User: What chemical problem does this site on the RES domain-containing protein from Bacteroidota pose? The target sequence is: MAYSIIEQQTLDIDVFFKDRVKYIHVASAGGSLPKVISENDINNNAFSIFVESLPSLFEIEINPNLVDLIDLNPNDVDMYLADFVKMAKKGFYSYDKTQLGSFDNRFFHLVARPKGQNRLSIKNNINLLTIDNNLPDDFKQFNLFKFCKKGL

My starting design, a 91-residue minibinder, is: SSESPSSVSDSSLRSRGKLLLRKVFLARSEERISESSSGEYADLTEEDFRALVAALVEAGVLSAEEQEFHDALSPEQARKVREVLREGLSR

Computed backbone of the complex, before any changes:
Amino acid sequence: MAYSIIEQQTLDIDVFFKDRVKYIHVASAGGSLPKVISENDINNNAFSIFVESLPSLFEIEINPNLVDLIDLNPNDVDMYLADFVKMAKKGFYSYDKTQLGSFDNRFFHLVARPKGQNRLSIKNNINLLTIDNNLPDDFKQFNLFKFCKKGL
Amino acid sequence: SSESPSSVSDSSLRSRGKLLLRKVFLARSEERISESSSGEYADLTEEDFRALVAALVEAGVLSAEEQEFHDALSPEQARKVREVLREGLSR
């Protein structure tokens, strides 16, 4: 009824939820997920399938600080960005784990975001997780677990 | 068309392929494997895939246990993982 620890360790899971103001995509990158997210496996899997059908309607902005946040060969940058750019063009604020290879590291950063006044509007029956705290969108890394706590 | 009674879903195979792609990027950034041209990955055969997984294990970014998992996949399952890598490595 949840993503298992082994699943979290061995999968790069596309995770979808909302805060109060935006639709959010997070790539788990083989790391641990906040409990409220990992317990939402069935709805997240269903929503992930639906997202593939969404059109690319948005202009986007890429995090200008990526070279300071992650260590990538310059020739791999376009391939790294592709999935995050795709999600942002669909209207999602798209986040990545900052340190690959550390299961317990909790820090994430915004990779790509939609620009402009238009807002993503989704009309389906899948109950998308909504969190009470807005994720930062300032292109700096942050502790995801601090924003996705269970309860209050 | 016939369906495998496998417990491993298509979305799970995609997510595994995406993590392998991340580990390729990590290994390249740490100079533990050579940067390959995108043309060499365009066809990503079963033999290329096995060699890539072995190289990632030798580089220390995959465990032997993870290699055994990939070795145990059915041909159809392995093809789905390879396609994720091929798409992620093409432009």

Advisor: The site mixes aspartates with nonpolar side chains, so a binder must cover greasy surface without stranding charges. Here the binder's first helix makes most of the contacts. Every structure and outcome that follows is computed, with no experimental support.

User: Binder Phe25 rests on target Leu72, Asp76, Met79 and Tyr80, and Arg28 pairs with Asp76. Does Phe25Asp/Arg28Pro improve complementarity?

Advisor: No, predicted binding worsens sharply, and no reliable complex emerges. Aspartate probably suits this oily, acid-edged patch poorly, and proline may disrupt the helix.

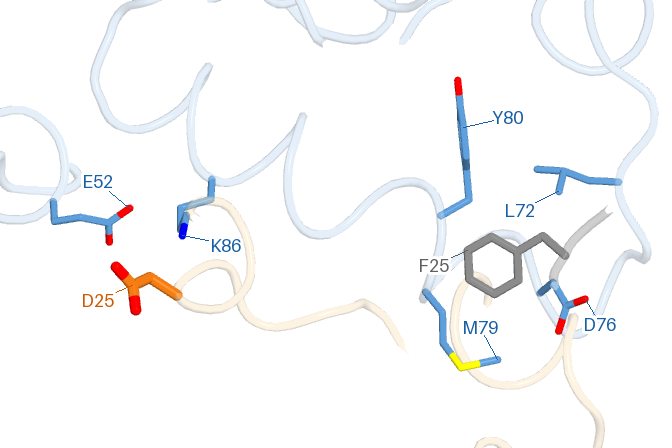
Phe25Asp near target Leu72, Asp76, Met79 and Tyr80, with the old side chain gray, the new orange and the target blue. Dashes in these pictures mark polar contacts in a single prediction; a bond that most other predictions lack is treated as absent in the text.

User: Lys18 touches target Asp12 and forms salt bridges with Asp14 and Asp83; Leu89 has no stable contact. Before I order Lys18Glu/Leu89Met, does it hurt binding?

Advisor: Yes, predicted binding suffers badly, with no dependable placement. Repulsion between glutamate and those aspartates is the likeliest cause.

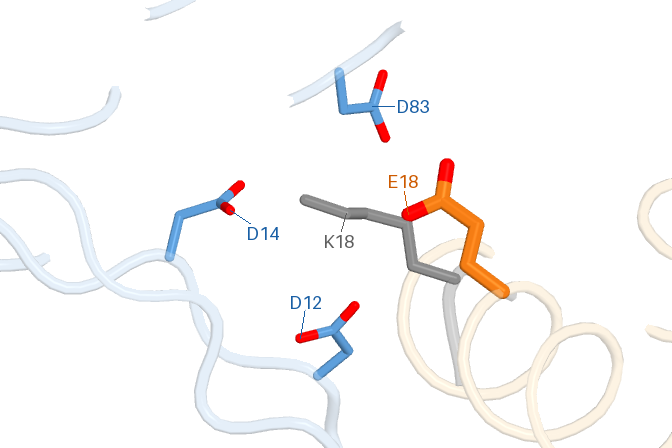
Lys18Glu beside target Asp12, Asp14 and Asp83.

User: Ser15 touches target Leu11 and hydrogen-bonds to Asp12, backbone to backbone. Could Ser15Phe/Arg28Gln, which also replaces Asp76's partner, cost some grip?

Advisor: Yes, the modelled grip loosens greatly, leaving the docking uncertain. A bulky ring may keep the backbones apart, though the lost charge could contribute.

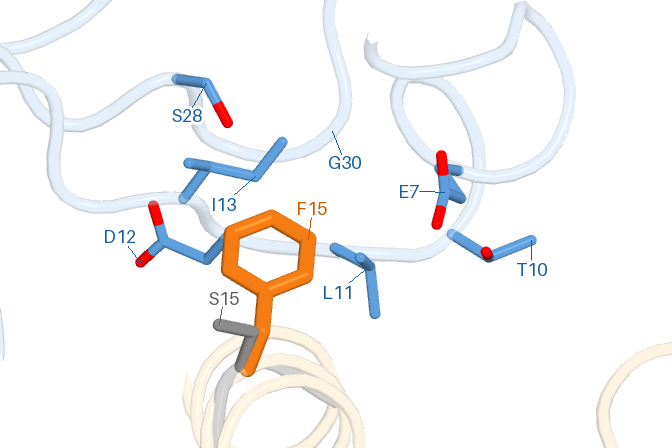
Ser15Phe near target Thr10, Leu11 and Asp12.

User: Lys18Asn/Ser29His changes the lysine among the aspartates and a serine bonded to target Asp71's backbone. Keep or toss?

Advisor: Toss; predicted binding worsens. His29 touches target Asp71 and Leu72 and hydrogen-bonds to Asn73, but Asn18 only contacts Asp12. The lost salt bridges probably outweigh the gains.

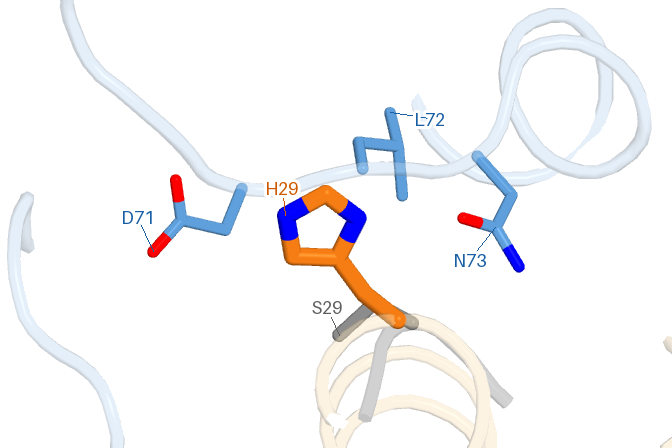
Ser29His beside target Asp71, Leu72 and Asn73.

User: Leu19 nestles against target Thr10, Leu11, Ala29 and Gly30. Does Lys18Arg/Leu19Ile, again changing the aspartate-bound lysine, improve the fit?

Advisor: No, computed binding worsens. Arg18 pairs with target Asp12 and Asp83 but misses Asp14, while Ile19 trades Gly30 for Asp12. The chemistry is conserved, so shape may matter at either position.

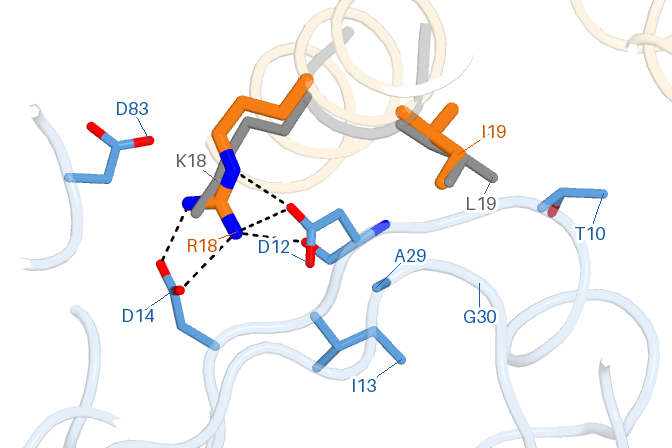
Lys18Arg/Leu19Ile among target Thr10, Asp12, Asp14, Ala29, Gly30 and Asp83.

User: Leu19Arg/Glu35Gln replaces that same leucine and a loop glutamate hydrogen-bonded to target Asn75. Before I order it, does binding suffer?

Advisor: Yes, severely in the prediction. The binder shifts, Arg19 pairs with target Asp14 and Asp83, Lys18 loses Asp83, and Gln35 makes no lasting contact. New salt bridges apparently cannot replace leucine's packing.

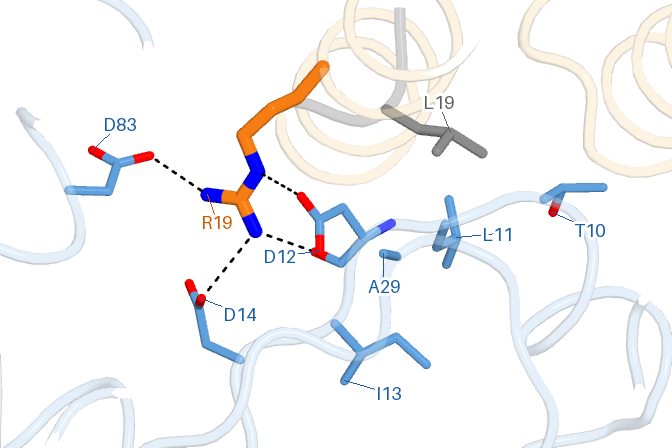
Leu19Arg near target Leu11, Asp14, Ala29 and Asp83.

User: Arg22 pairs with target Asp12 and Asp96 and touches Ala29 and Leu100; Arg28 pairs with Asp76. Could Arg22Met/Arg28Ser weaken the hold?

Advisor: Yes, the predicted hold is far weaker, with no trustworthy arrangement. Removing both positive charges probably leaves those aspartates unpartnered.

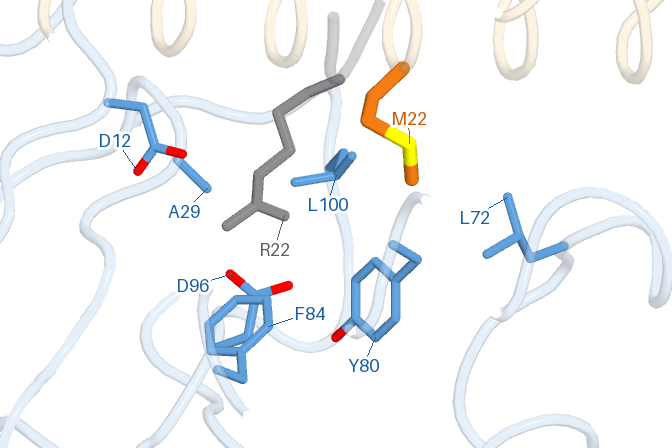
Arg22Met near target Asp12, Asp96 and Leu100.

User: Arg16 lies against target Leu11, and loop residue Glu31 has no regular contact. Arg16Met/Glu31Gly: keep or toss?

Advisor: Keep; predicted binding improves, making this the baseline. Met16 still touches Leu11, and Gly31 stays off the target. Binder Arg91 gains target Ala82 and Asp83, while Lys18 loses Asp83. Greasier packing or a more flexible loop might help, but the contacts cannot say which.

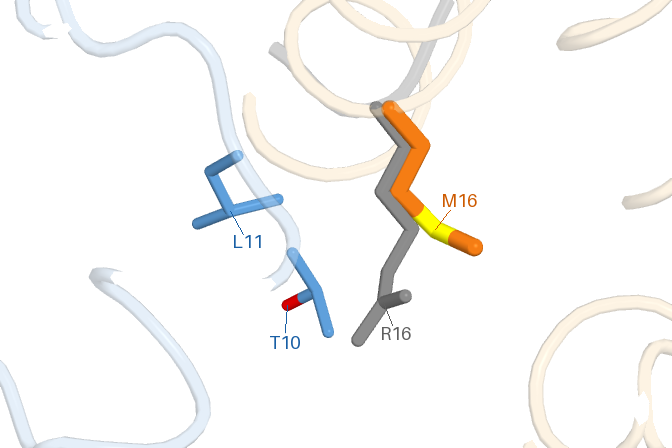
Arg16Met beside target Thr10 and Leu11.

User: Met16 touches target Leu11, Arg28 pairs with Asp76, and Arg91 meets Met79, Ala82 and Asp83. Does Met16Ile/Arg28Tyr/Arg91His improve complementarity?

Advisor: No, modelled binding is much worse. Ile16 keeps Leu11, but Tyr28 and His91 disengage, and Phe25 loses target Leu72 and Tyr80. Lys18 regains Asp83, yet dropping both arginines plausibly loosens this end of the interface.

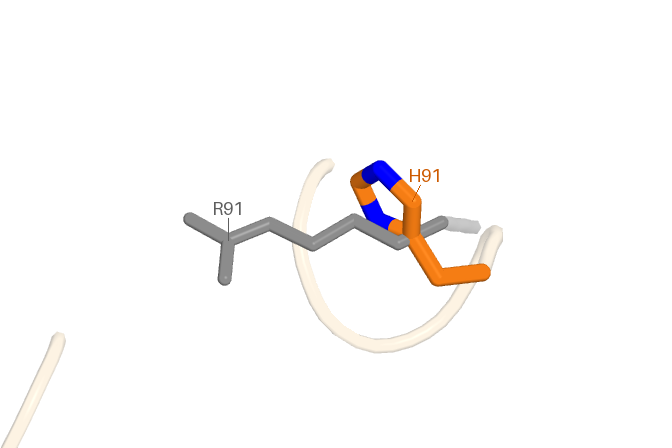
Arg91His in close-up, with no target residue drawn.

User: Leu26 touches target Leu100, and Glu35 bonds to Asn75 near the like-charged Asp76. Before I order Leu26Phe/Glu35Leu, is there a penalty?

Advisor: Yes, predicted binding suffers. Phe26 keeps Leu100, but Leu35 lets go, and Ser15's backbone-to-backbone bond with target Asp12 disappears. The larger ring may nudge the helix, or the loop may miss its polar anchor.

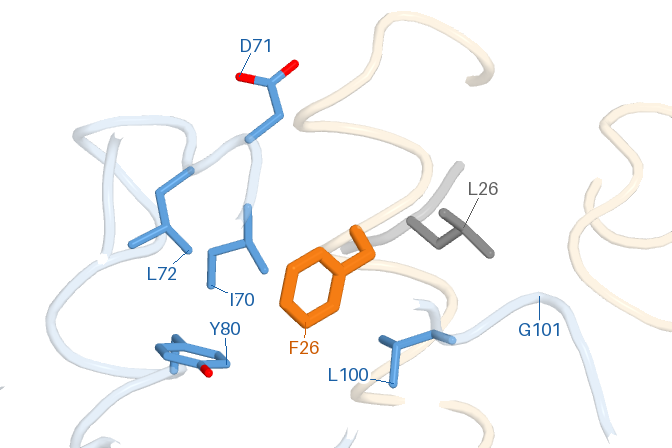
Leu26Phe near target Leu72, Tyr80 and Leu100.

User: Could Phe25Tyr/Glu35Asp cost grip? It changes the ring on the target's Leu72 patch and the glutamate at Asn75.

Advisor: Yes, the computed grip loosens. Tyr25 keeps the same neighbours, Asp35 bonds to target Asn73 instead, and Arg91 loses Ala82 and Asp83. Shorter reach or the added hydroxyl could be responsible.

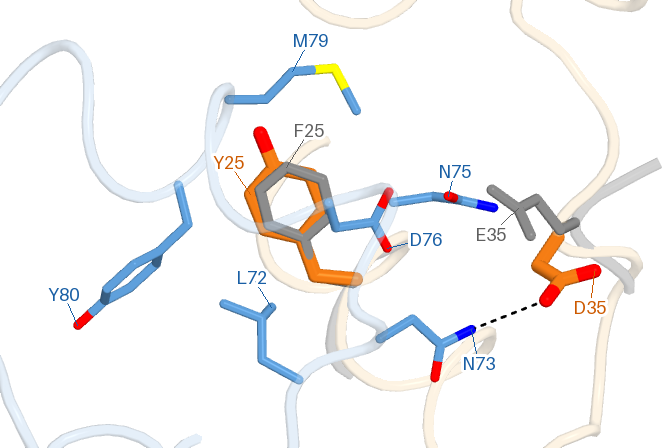
Phe25Tyr/Glu35Asp near target Leu72, Asn73, Asn75 and Tyr80.

User: Ser15 sits against target Leu11 and Asp12's backbone, and Lys18 now meets Asp12 and Asp14. Ser15Arg/Lys18Tyr: keep or toss?

Advisor: Toss; predicted binding falls steeply. The binder moves, with Arg15 pairing with target Asp12, Asp14 and Asp83, and Tyr18 lying on Met79 and Tyr80. Leu19 leaves Thr10 and Leu11, suggesting the new contacts come at the expense of the helix's seating.

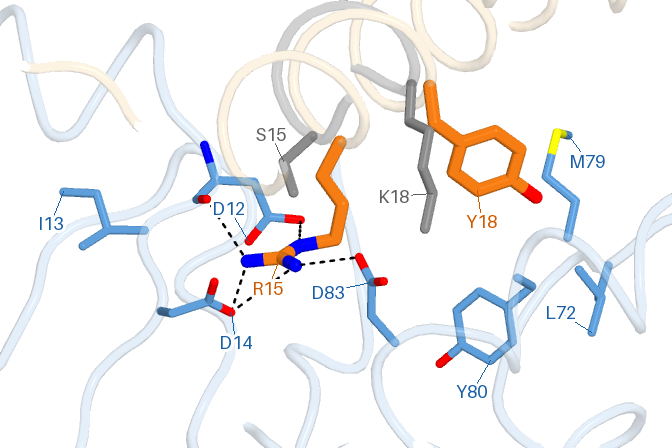
Ser15Arg/Lys18Tyr near target Asp12, Asp14, Met79, Tyr80 and Asp83.

User: Ser15 holds target Asp12's backbone, Arg22 pairs with Asp12 and Asp96, and Ser29 touches Asp71. Does Ser15Lys/Arg22Thr/Ser29Gln fit better?

Advisor: No, predicted binding is far worse, and the binder shifts. Lys15 takes target Asp12, Asp14 and Asp83, displacing Lys18's contacts; Thr22 retains only Leu100, and Gln29 just grazes Asp71. Every larger residue at 15 accompanies a steep loss, suggesting limited room, though none is tested alone.

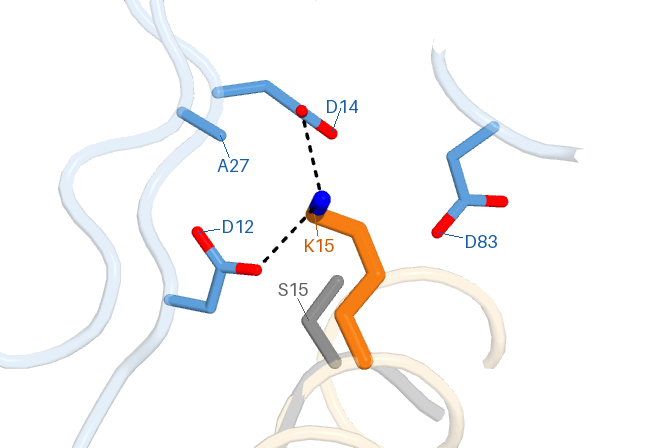
Ser15Lys near target Asp12, Asp14 and Asp83.

User: Met16 rests on target Leu11, while His70 has no persistent contact. Before I order Met16Arg/His70Asp, does it hurt?

Advisor: No, it is predicted to help and becomes the baseline. The restored Arg16 hydrogen-bonds to target Thr10's backbone, Lys18 recovers Asp83, and Asp70 stays clear. Methionine therefore seems unnecessary, and the noncontacting substitutions may act indirectly.

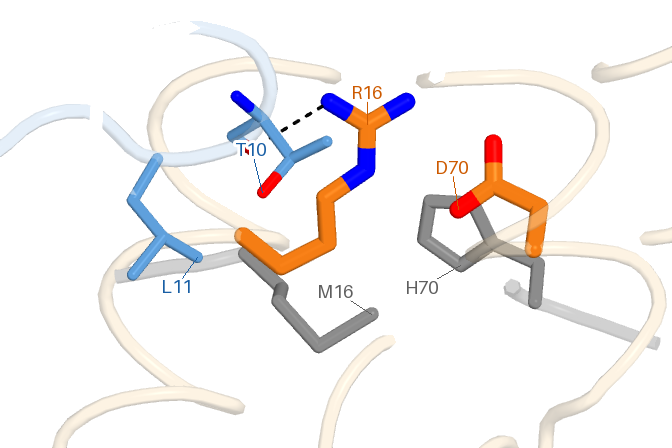
Met16Arg/His70Asp with target Thr10 and Leu11.

User: Leu26 touches target Leu100; Leu44 and Val57 make no consistent contact. Could Leu26Lys/Leu44Met/Val57Ala loosen the grip?

Advisor: No, the modelled grip tightens, and this becomes the baseline. Lys26 still touches Leu100, presumably through its carbon chain, while Met44 and Ala57 stay away. Arg16 and Phe69 gain target Leu11, and Arg28 gains a backbone hydrogen bond with Asn73. Lysine may suit the acidic surroundings, but no substitution can be credited individually.

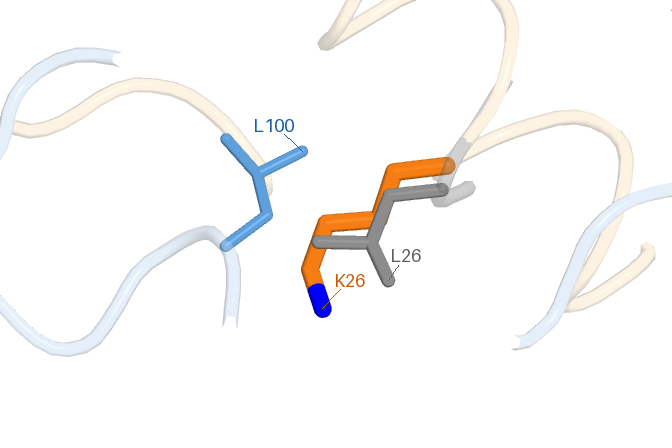
Leu26Lys beside target Leu100.

User: Phe25 covers the target's Leu72 patch, Arg28 holds Asn73 and Asp76, and Glu35 bonds to Asn73 and Asn75. Phe25Leu/Arg28Gln/Glu35Arg: keep or toss?

Advisor: Either; predicted binding is about the same, so the baseline stays. Leu25 keeps the patch except Leu72, Gln28 only brushes Asp76, and Ser29 loses Asp71. Arg35 now pairs with Asp76, possibly standing in for Arg28.

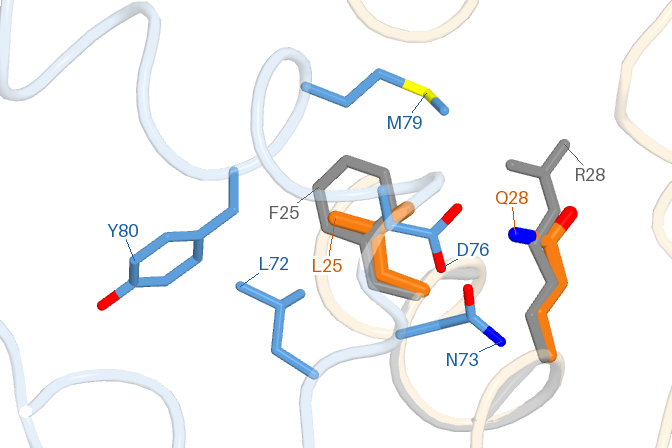
Phe25Leu/Arg28Gln near target Leu72, Asn73, Asp76, Met79 and Tyr80.

User: Which design comes out best, and what does this target want?

Advisor: The best carries Leu26Lys/Glu31Gly/Leu44Met/Val57Ala/His70Asp, with a confidently modelled interface and predicted binding far above the start. Its sequence is: SSESPSSVSDSSLRSRGKLLLRKVFKARSEGRISESSSGEYADMTEEDFRALVAALAEAGVLSAEEQEFDDALSPEQARKVREVLREGLSR

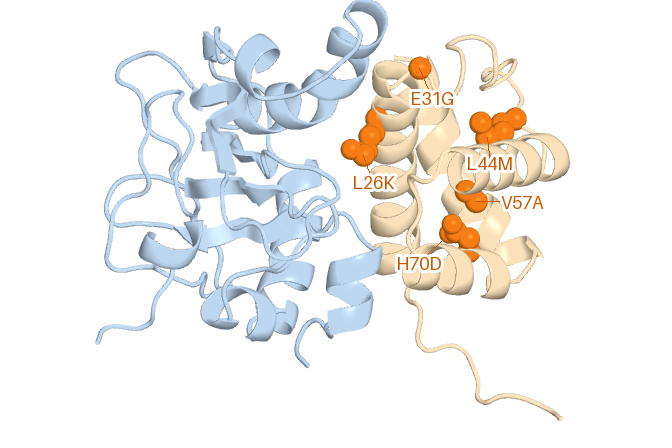
The final complex, with the target pale blue, the binder pale orange and side chains differing from the start as orange spheres.

Although substitutions always come in groups, the predictions favor a consistent pattern. Positive side chains should meet the target's aspartates: binder Lys18 at Asp14 and Asp83, Arg22 at Asp12 and Asp96, and an arginine at Asp76, from position 28 or perhaps 35.

Between them, the predictions favor small Ser15 against the target backbone, Leu19 on target Thr10, Leu11, Ala29 and Gly30, and nonpolar Phe25 on Leu72, Met79 and Tyr80, where leucine may also serve. Around the edges, binder Arg16 and Lys26 lie against target Leu11 and Leu100, Ser29 bonds to Asp71, and a long polar residue at 35 reaches the asparagines.

They disfavor acids at 18 or 25, bulk at 15, removing the charge at 22, and new salt bridges that pull the helix out of position.